# Side-chain substitutions in a minibinder against a *Trichomonas vaginalis* Maf-like protein

A tryptophan, set in a helix between a lysine and a nearby glutamate, is the most distinctive residue of this site on the Maf-like protein of *Trichomonas vaginalis*. The starting design, a 90-residue minibinder, faces it with two helices joined by a long acidic loop.

Target sequence: MRIILGSTSKWRHEIATNALGMNIEMMEANIDEKATAREANPKTPSDHVSAIAKGKLDKIFSLVTGDPAIVMCYDTVVVYDNQILEKPIDHDDLVRMVKLWGSKDKITSVYTALAIGRTDTNERIYEVHVSRVIMTRDLTSEEFEKYVNGKYVKYSSGALITEDLIEINACRIDGNLDTIQGLPVEATINAVRKLQNQ

Starting design: QDDDEEFLEMLLRRMRRALRRMKRKLRVIRRSESDSGGDDGDSSADDDDDDDDGPSSAEEERAYMIFFFRRTIFFFKYMLRKYRKKRRRQ

This is the structural model for those sequences.
């Protein structure tokens, strides 16, 4: 059975290939994610991220020809105080975001939707997985300055680098790191297995 | 039952192999860096799917690949610890 990842993310491809132990084809969905979300008019972050993942799956289904395939699509959003935090637009925006979530007992949620389907049966599995990053202490002034001046934090939604916070014992995870990083491993394996058994 | 244990063991083995491969790739890419300053732990969550905000130059591509290897190493270490705990509970 062909397995297609509807993403160009090297990260998702590496994790998916490792999880499934299979060759995975990559295809770009190339949808307008903002328009897709607007058209869905989502009431919650869960509905927002699910609409985008479903839109990607629909697009890839329209592009796939030939032999049957299982197609896997994902979308991830970072949410603080019921607001989706995107990548910082500049350094001031980055600092603002870290000041929002970066003190003791603040909670940031990460939502990852999966939309996985089989092209010959048109069966589809939709799930949304949520994990929380919970700050367990304040950052010191030195830690804060090091964090906001890091090389890679500007590329992360919400300026959130969970692994860096874990490394300095500043947070804990309620849920799973794979959800936070954009590919729920067990959920993906279970969905693929279920669709293969049709 | 045995099939589930066999699957979990195979998954752990694949993760260990991937971890070693990523560590090797990180060492290789760092040897070619003339400015290997104290970049010792910064990595970021990749929570955007196909949003193409990737590198626009060779320097940015190299920085992104270092980030990718470091994040992948962290991920596999974390997941190995998690699945080892799960195996012990069985």
């Amino acid at each position: 059975m062909r397995i297609i990842l509807g993403s160009t993310s090297k990260w998702r491809h590496e994790i998916a290939t490792n999880a499934l132990g299979m060759n995975i084809e990559m295809m770009e969905a190339n949808i307008d994610e903002k328009a897709t979300a607007r058209e869905a008019n989502p009431k919650t972050p869960s509905d927002h991220v699910s609409a985008i993942a479903k839109g990607k799956l629909d697009k890839i289904f329209s592009l796939v020809t030939g032999d049957p395939a299982i197609v896997m699509c994902y979308d991830t959003v970072v949410v603080y105080d019921n607001q989706i935090l995107e990548k910082p637009i500049d350094h001031d925006d980055l600092v603002r975001m870290v000041k929002l979530w970066g003190s003791k007992d603040k909670i940031t949620s990460v939502y990852t939707a999966l939309a996985i389907g089989r092209t010959d049966t048109n069966e589809r599995i939709y799930e949304v997985h949520v994990s929380r990053v919970i700050m367990t202490r304040d950052l010191t002034s030195e830690e804060f300055e090091k964090y906001v001046n890091g090389k890679y934090v500007k590329y992360s939604s919400g300026a959130l680098i969970t692994e860096d916070l874990i490394e300095i014992n500043a947070c804990r995870i309620d849920g799973n790191l794979d959800t936070i990083q954009g590919l729920p491993v067990e959920a993906t394996i279970n969905a693929v297995r279920k669709l293969q058994n049709q | 039952q045995d099939d589930d244990e066999e699957f979990l063991e195979m998954l752990l083995r694949r993760m260990r192999r991937a971890l070693r491969r990523m560590k090797r790739k990180l060492r290789v890419i760092r040897r070619s860096e003339s400015d290997s300053g104290g970049d010792d732990g910064d990595s970021s969550a990749d929570d955007d799917d196909d949003d193409d905000d990737g590198p626009s130059s060779a320097e940015e591509e190299r920085a992104y690949m270092i980030f990718f290897f470091r994040r992948t190493i962290f991920f596999f270490k974390y997941m190995l610890r998690k699945y080892r705990k799960k195996r012990r509970r069985q």

Structures and outcomes alike come from computational prediction rather than measurement. Each trial is compared with the baseline, the best design so far, and substituted residues always belong to the binder.

## Trial 1: Asp42→Ala + Asp50→Lys + Lys82→Asp + Lys86→Gln

For these substitutions, the model expects binding to hold. Loop position 50 loses its hydrogen bond to target Ser7, while the helix 2 lysines give up a hydrogen bond to target Asn176 and a salt bridge with Glu186. These polar links appear dispensable. The starting design remains the baseline.

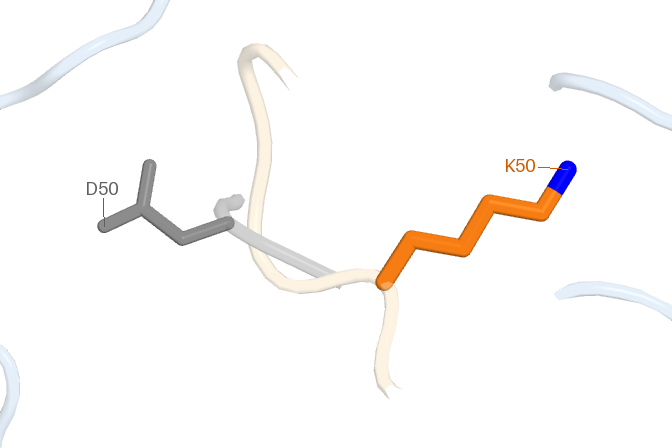
Asp50→Lys, with the old binder laid onto the new pose, the old side chain gray and the new orange; target residues, blue elsewhere, are too distant to appear. Throughout, dashed lines are the polar contacts of just the one model drawn; the description keeps to bonds found in a majority of the models.

## Trial 2: Asp48→Glu + Thr72→Phe + Phe74→Ile

With this set in place, the binder is predicted to match the baseline, which is retained. Position 48 trades target Lys87 for Ser7 and Lys56. Phe72 extends beyond target Trp11 to Glu14 and Ile15, whereas the smaller Ile74 loses target Ile166 and Leu177. Gains and losses may cancel in the shifted pose.

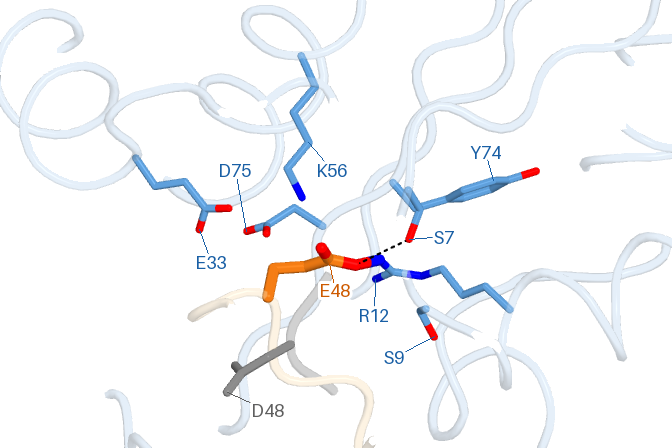
Asp48→Glu among target residues including Ser7, Lys56 and Asp75.

## Trial 3: Asp42→Val + Ala45→Lys + Phe74→Ile + Phe76→Leu

Against the baseline, this variant loses on predicted affinity. Phe76 lies against target Glu14, Ile15 and Asn18, but leucine only grazes Asn18. Ile74 again sheds contacts, and neither loop position engages the target. Removing both rings probably thins the packing of helix 2 too far.

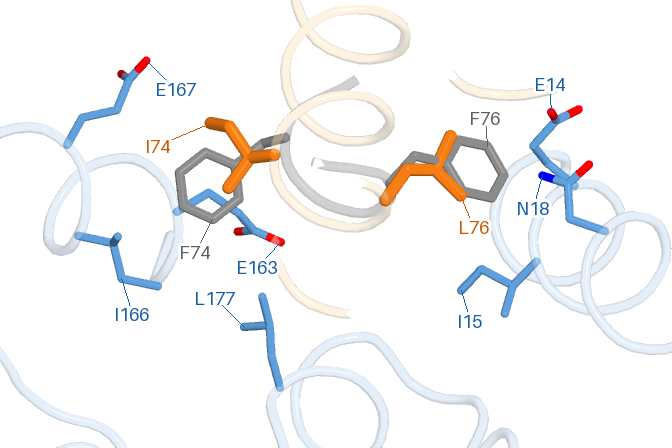
Phe74→Ile and Phe76→Leu with target Glu14, Ile15, Asn18, Ile166 and Leu177.

## Trial 4: Asp42→Val + Ser43→Gly + Asp47→Ala

For these loop substitutions, the model expects little change in binding. None of the original residues holds the target steadily, and after a shift in pose Ala47 merely brushes target Arg12. This stretch seems to contribute little, and the baseline stands.

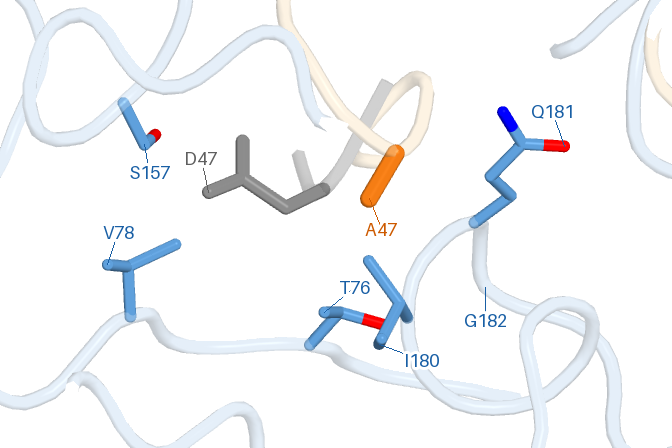
Asp47→Ala with target Thr76, Val78, Ser157 and Gln181.

## Trial 5: Asp47→Asn + Asp50→Gln + Arg71→Ile + Phe75→Ile

With these changes, the binder is predicted to fall far below the baseline, and it cannot be placed reliably. In the baseline, Arg71 rests on target Trp11 and forms a salt bridge with Glu163, while Phe75 covers target Trp11, Ile15, Leu177 and Asp178. Isoleucine offers neither the charge nor the broad ring, so either loss could matter.

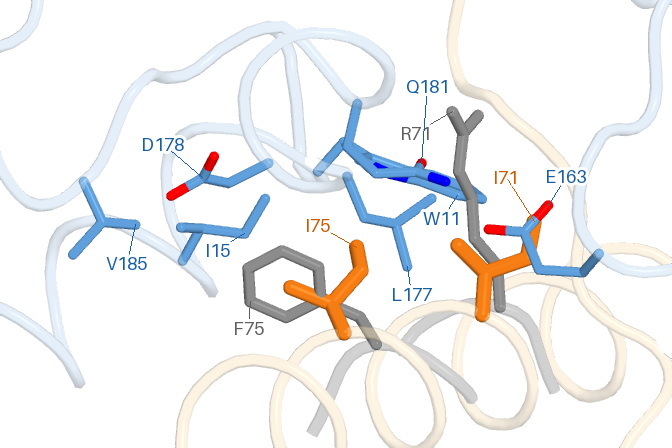
Phe75→Ile and Arg71→Ile with target Trp11, Ile15, Glu163 and Leu177.

## Trial 6: Arg14→Asn + Met15→Leu + Asp51→Phe + Phe68→Ile

This variant loses heavily to the baseline on computed affinity. Binder Arg14 hydrogen-bonds to the target backbone at Asn18 and Ala19, bonds that the shorter asparagine lacks. Ile68 keeps target Trp11 but loses Lys10, and Leu15 and Phe51 find no lasting partner. Reduced reach at positions 14 and 68 is a plausible cause.

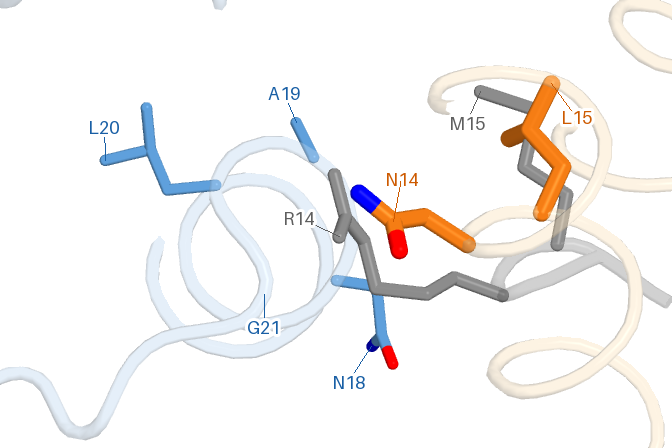
Arg14→Asn and Met15→Leu beside target Asn18, Ala19, Leu20 and Gly21.

## Trial 7: Arg21→Lys + Asp39→Met + Ser43→Met + Met65→Phe

For this combination, the model expects binding to fall sharply. Arg21 originally pairs with target Glu14 and Met65 leans on target Lys10, while the loop positions have no steady partners. The variant's pose is uncertain, so contacts cannot identify the cause.

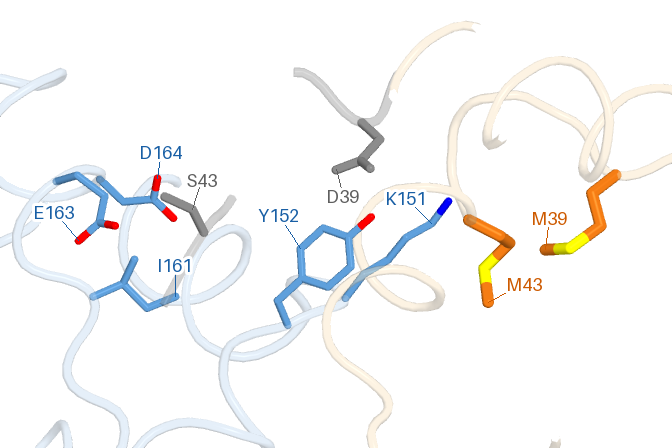
Ser43→Met and Asp39→Met, laid onto the earlier pose, near target Lys151, Tyr152 and Glu163.

## Trial 8: Phe7→Leu + Leu11→Ile + Asp42→Leu

With these substitutions in place, the binder roughly equals the baseline in predicted binding and does not replace it. Leu7 keeps target Ile189 but loses Arg193, and position 11 moves from target Ala19 to Ile189. Binder Met10 picks up target Ile189 and Arg193, suggesting that this end of helix 1 can repack.

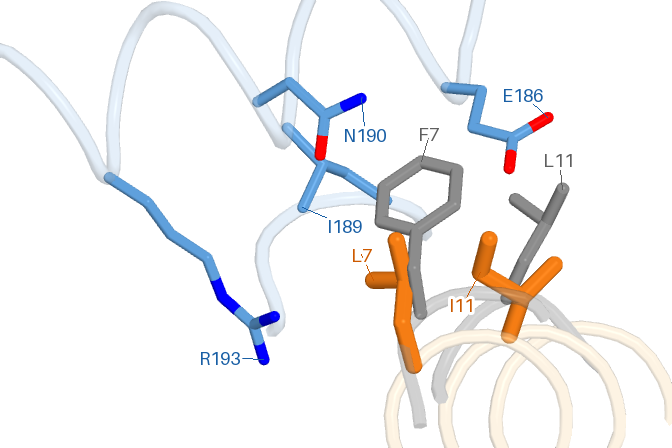
Phe7→Leu and Leu11→Ile near target Ile189 and Arg193, with the old binder laid onto the new pose.

## Trial 9: Phe7→Leu + Asp51→Glu + Phe67→Val + Arg71→Gln

Against the baseline, this variant loses by a wide margin on predicted affinity, and no dependable pose emerges. Valine removes the ring that meets target Tyr152, and neutral glutamine cannot form a salt bridge with target Glu163. These are likelier causes than Phe7→Leu, which trial 8 tolerates.

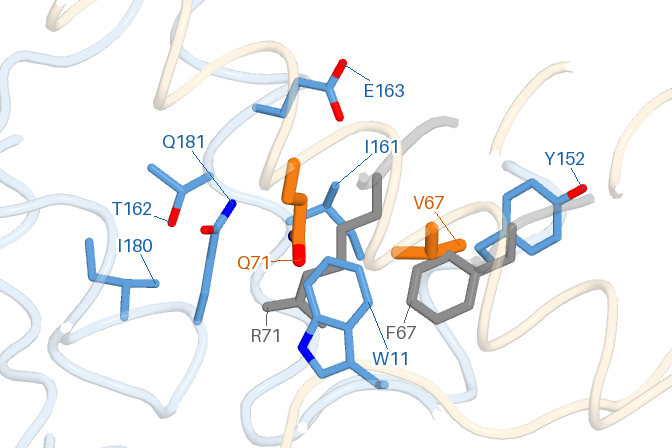
Arg71→Gln and Phe67→Val with target Trp11, Tyr152 and Glu163.

## Trial 10: Asp46→Gly + Met79→Gln + Lys86→Arg

For this set, the model expects binding to rise, and it becomes the baseline. Gly46 drops faint contacts with target Ser9 and Trp11, Gln79 remains peripheral near target Asp178, and Arg86 preserves the salt bridge with target Glu186. The pose shifts, bringing binder Phe7 and Leu11 onto Glu186 and binder Ala18 onto target Asn18, although Arg14 loses its hydrogen bonds to that asparagine. No single contact explains the gain.

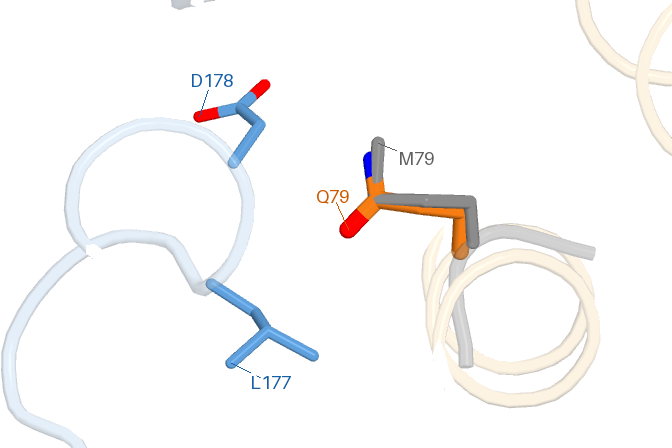
Met79→Gln beside target Leu177 and Asp178.

## Trial 11: Leu11→Thr + Arg14→Gln + Arg71→Met + Gln79→Ala

Carrying these changes, the binder is predicted to underperform the new baseline badly, with its placement unresolved. Methionine approaches the length of Arg71 but cannot reproduce its polar bonds to target Glu163 and Gln181. Shortening Arg14 may also cost the hydrogen bond to target Ala19.

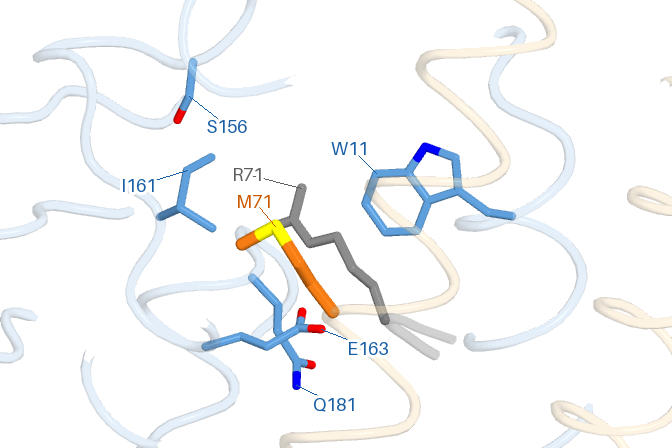
Arg71→Met with target Trp11, Glu163 and Gln181.

## Trial 12: Arg71→Pro + Phe74→Leu + Phe76→Met + Arg86→Leu

This variant trails far behind the baseline on modelled affinity and has no trustworthy pose. It removes the charges paired with target Glu163 and Glu186, along with rings that meet target Ile166 and Asn18. Proline, lacking a backbone amide hydrogen, may also distort helix 2.

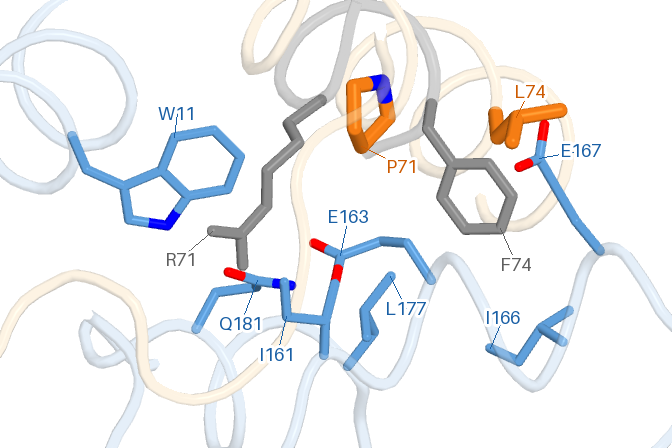
Arg71→Pro and Phe74→Leu, laid onto the earlier pose, with target Trp11, Glu163 and Ile166.

## Trial 13: Leu11→Met + Met22→Tyr + Arg71→Ala + Phe74→Tyr

For these substitutions, the model expects a steep drop in binding. Tyr22 and Tyr74 gain hydrogen bonds to target Glu14 and Glu167, respectively, and Met11 meets target Ile189. However, Ala71 loses target Trp11 and the Glu163 salt bridge, and Tyr74 leaves target Ile166 and Leu177. The new bonds apparently cannot compensate.

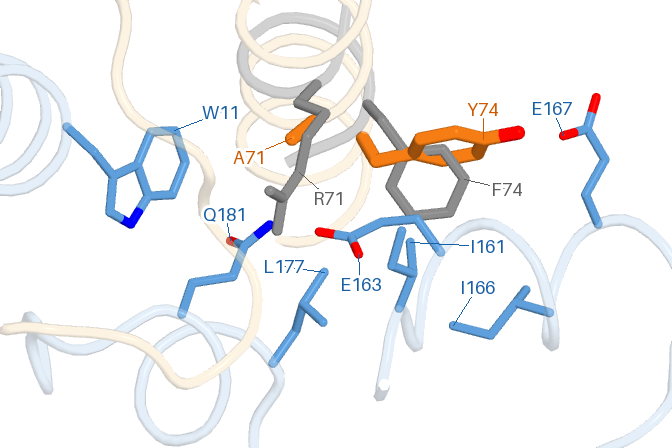
Phe74→Tyr and Arg71→Ala with target Trp11, Glu163 and Glu167.

## Trial 14: Met15→Phe + Ala45→Asn + Asp48→Glu + Phe74→Ile

With this set in place, the binder is predicted to outperform the baseline, and all four substitutions are carried forward. Where Met15 only skims target Val185, the broader Phe15 settles against both Val185 and Asn18. Ile74 loses target Leu177 but this time keeps Ile166, and the loop positions stay unengaged.

Elsewhere, binder Arg70 gains a salt bridge with target Glu167, while binder Phe67 and Tyr78 reach target Ile161 and Ile173. Better packing across both helices may explain the gain, but no substitution is isolated, and Ile74 also appears in a tie and a loss.

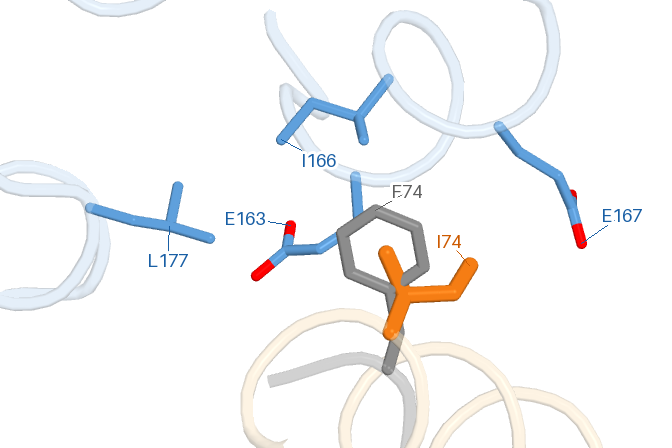
Phe74→Ile with target Glu163, Ile166, Glu167 and Leu177.

## Trial 15: Asp51→Ile + Thr72→Phe + Phe76→Leu

Against the updated baseline, this variant loses heavily on predicted affinity, and its position is uncertain. Leucine removes the ring lying on target Glu14 and Asn18, echoing trial 3. Phe72 replaces a threonine that lightly touches target Trp11 and Glu14; it is tolerated in trial 2, so any harm from it would depend on context.

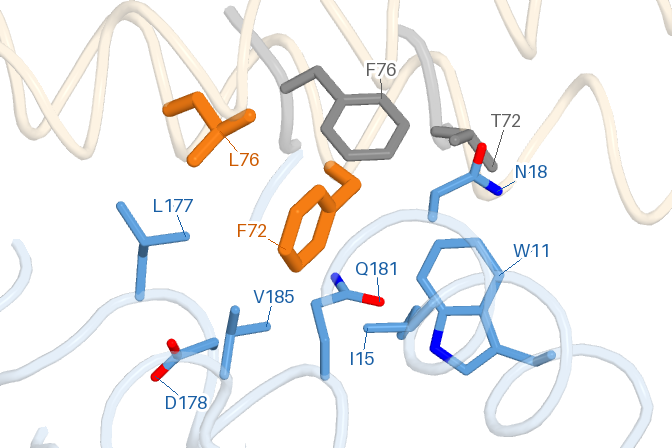
Thr72→Phe and Phe76→Leu with target Trp11, Ile15 and Asn18.

## Trial 16: Leu11→Pro + Arg21→Ile + Tyr78→Arg + Tyr83→Leu

For this combination, the model expects much weaker binding. Ile21 forfeits a hydrogen bond to target Asn18, Arg78 retains target Leu177 but loses Ile166 and Ile173, and Leu83 drops marginal contacts. A charged side chain probably suits that hydrophobic patch poorly, and proline may disturb helix 1.

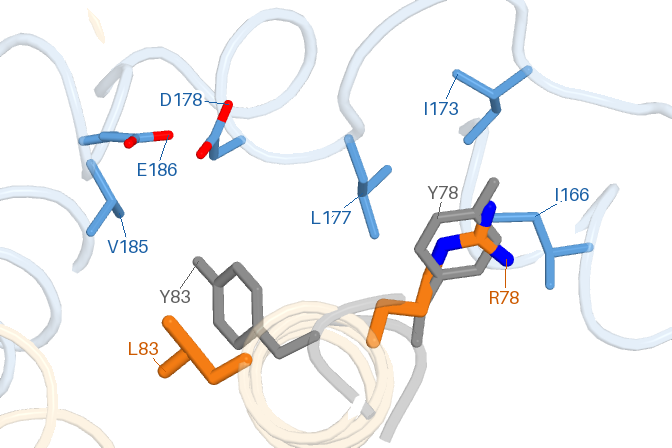
Tyr78→Arg and Tyr83→Leu with target Ile166, Ile173, Leu177 and Val185.

## Trial 17: Tyr64→Phe + Arg70→Lys + Thr72→Ile + Tyr83→Met

With these changes, the binder is expected to underperform the baseline severely. Tyr64 originally contacts target Tyr152, Arg70 pairs with target Glu167, and the other two positions touch only lightly. Phenylalanine and lysine preserve ring and charge, and without a reliable pose the loss remains unexplained.

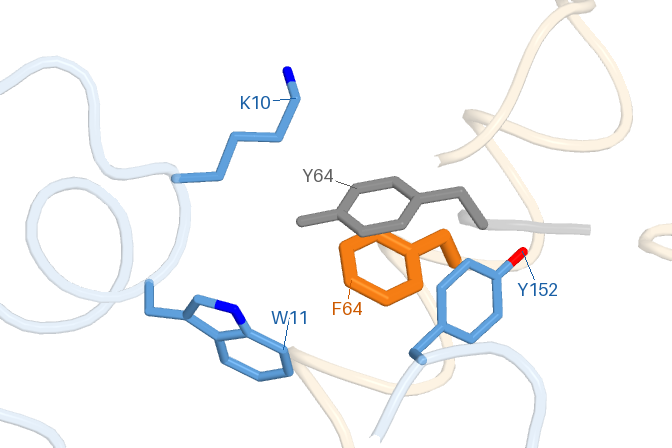
Tyr64→Phe, laid onto the earlier pose, with target Lys10, Trp11 and Tyr152.

## Trial 18: Phe7→Tyr + Arg14→Glu + Phe67→Ser + Arg86→Pro

Against the baseline, this variant loses greatly on computed affinity. Tyr7 gains a hydrogen bond to the backbone of target Ala19, but position 14 loses its own, consistent with glutamate's side chain being unable to donate one. Ser67 gives up target Ile161, and Pro86 loses the salt bridge with target Glu186. The damage may be cumulative.

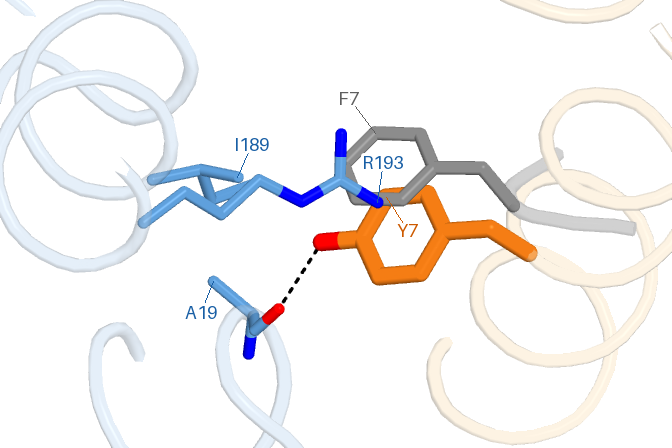
Phe7→Tyr near target Ala19, Ile189 and Arg193, with the old binder laid onto the new pose.

## What the target asks of a binder

The best design is that of trial 14, which is predicted to bind better than the start and carries Met15→Phe + Ala45→Asn + Asp46→Gly + Asp48→Glu + Phe74→Ile + Met79→Gln + Lys86→Arg.

Final design: QDDDEEFLEMLLRRFRRALRRMKRKLRVIRRSESDSGGDDGDSSNGDEDDDDDGPSSAEEERAYMIFFFRRTIIFFKYQLRKYRKRRRRQ

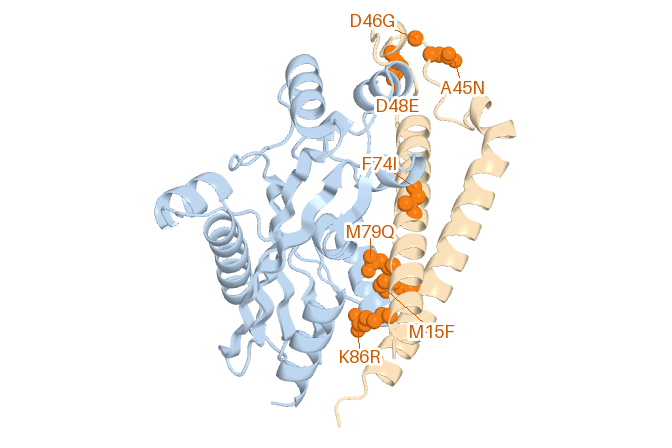
The final complex, with the target pale blue, the binder pale orange and side chains that differ from the start as orange spheres.

Because substitutions come in groups, each positional preference is an inference. On binder helix 2, the predictions most consistently favor Arg71, which can both lie on target Trp11 and pair with Glu163. They favor aromatic residues around it: Tyr64 and Phe67 on target Tyr152, Phe68 on Lys10 and Trp11, Phe75 on Ile15 and Leu177, Phe76 on Glu14 and Asn18, and Tyr78 on Ile166 and Ile173. Binder position 74 accepts phenylalanine or isoleucine, while Arg70 and Arg86 complement target Glu167 and Glu186, although the latter pairing appears dispensable.

On helix 1, the predictions favor long hydrogen-bond donors at positions 14 and 21, near target Ala19 and Asn18, a phenylalanine at 15, and hydrophobic residues at 7 and 11. The loop makes no steady contact in the final complex. The predictions argue against replacing Arg71 or Arg14, shrinking the rings at 67, 68, 75 and 76, adding charge at 78, or placing proline in either helix.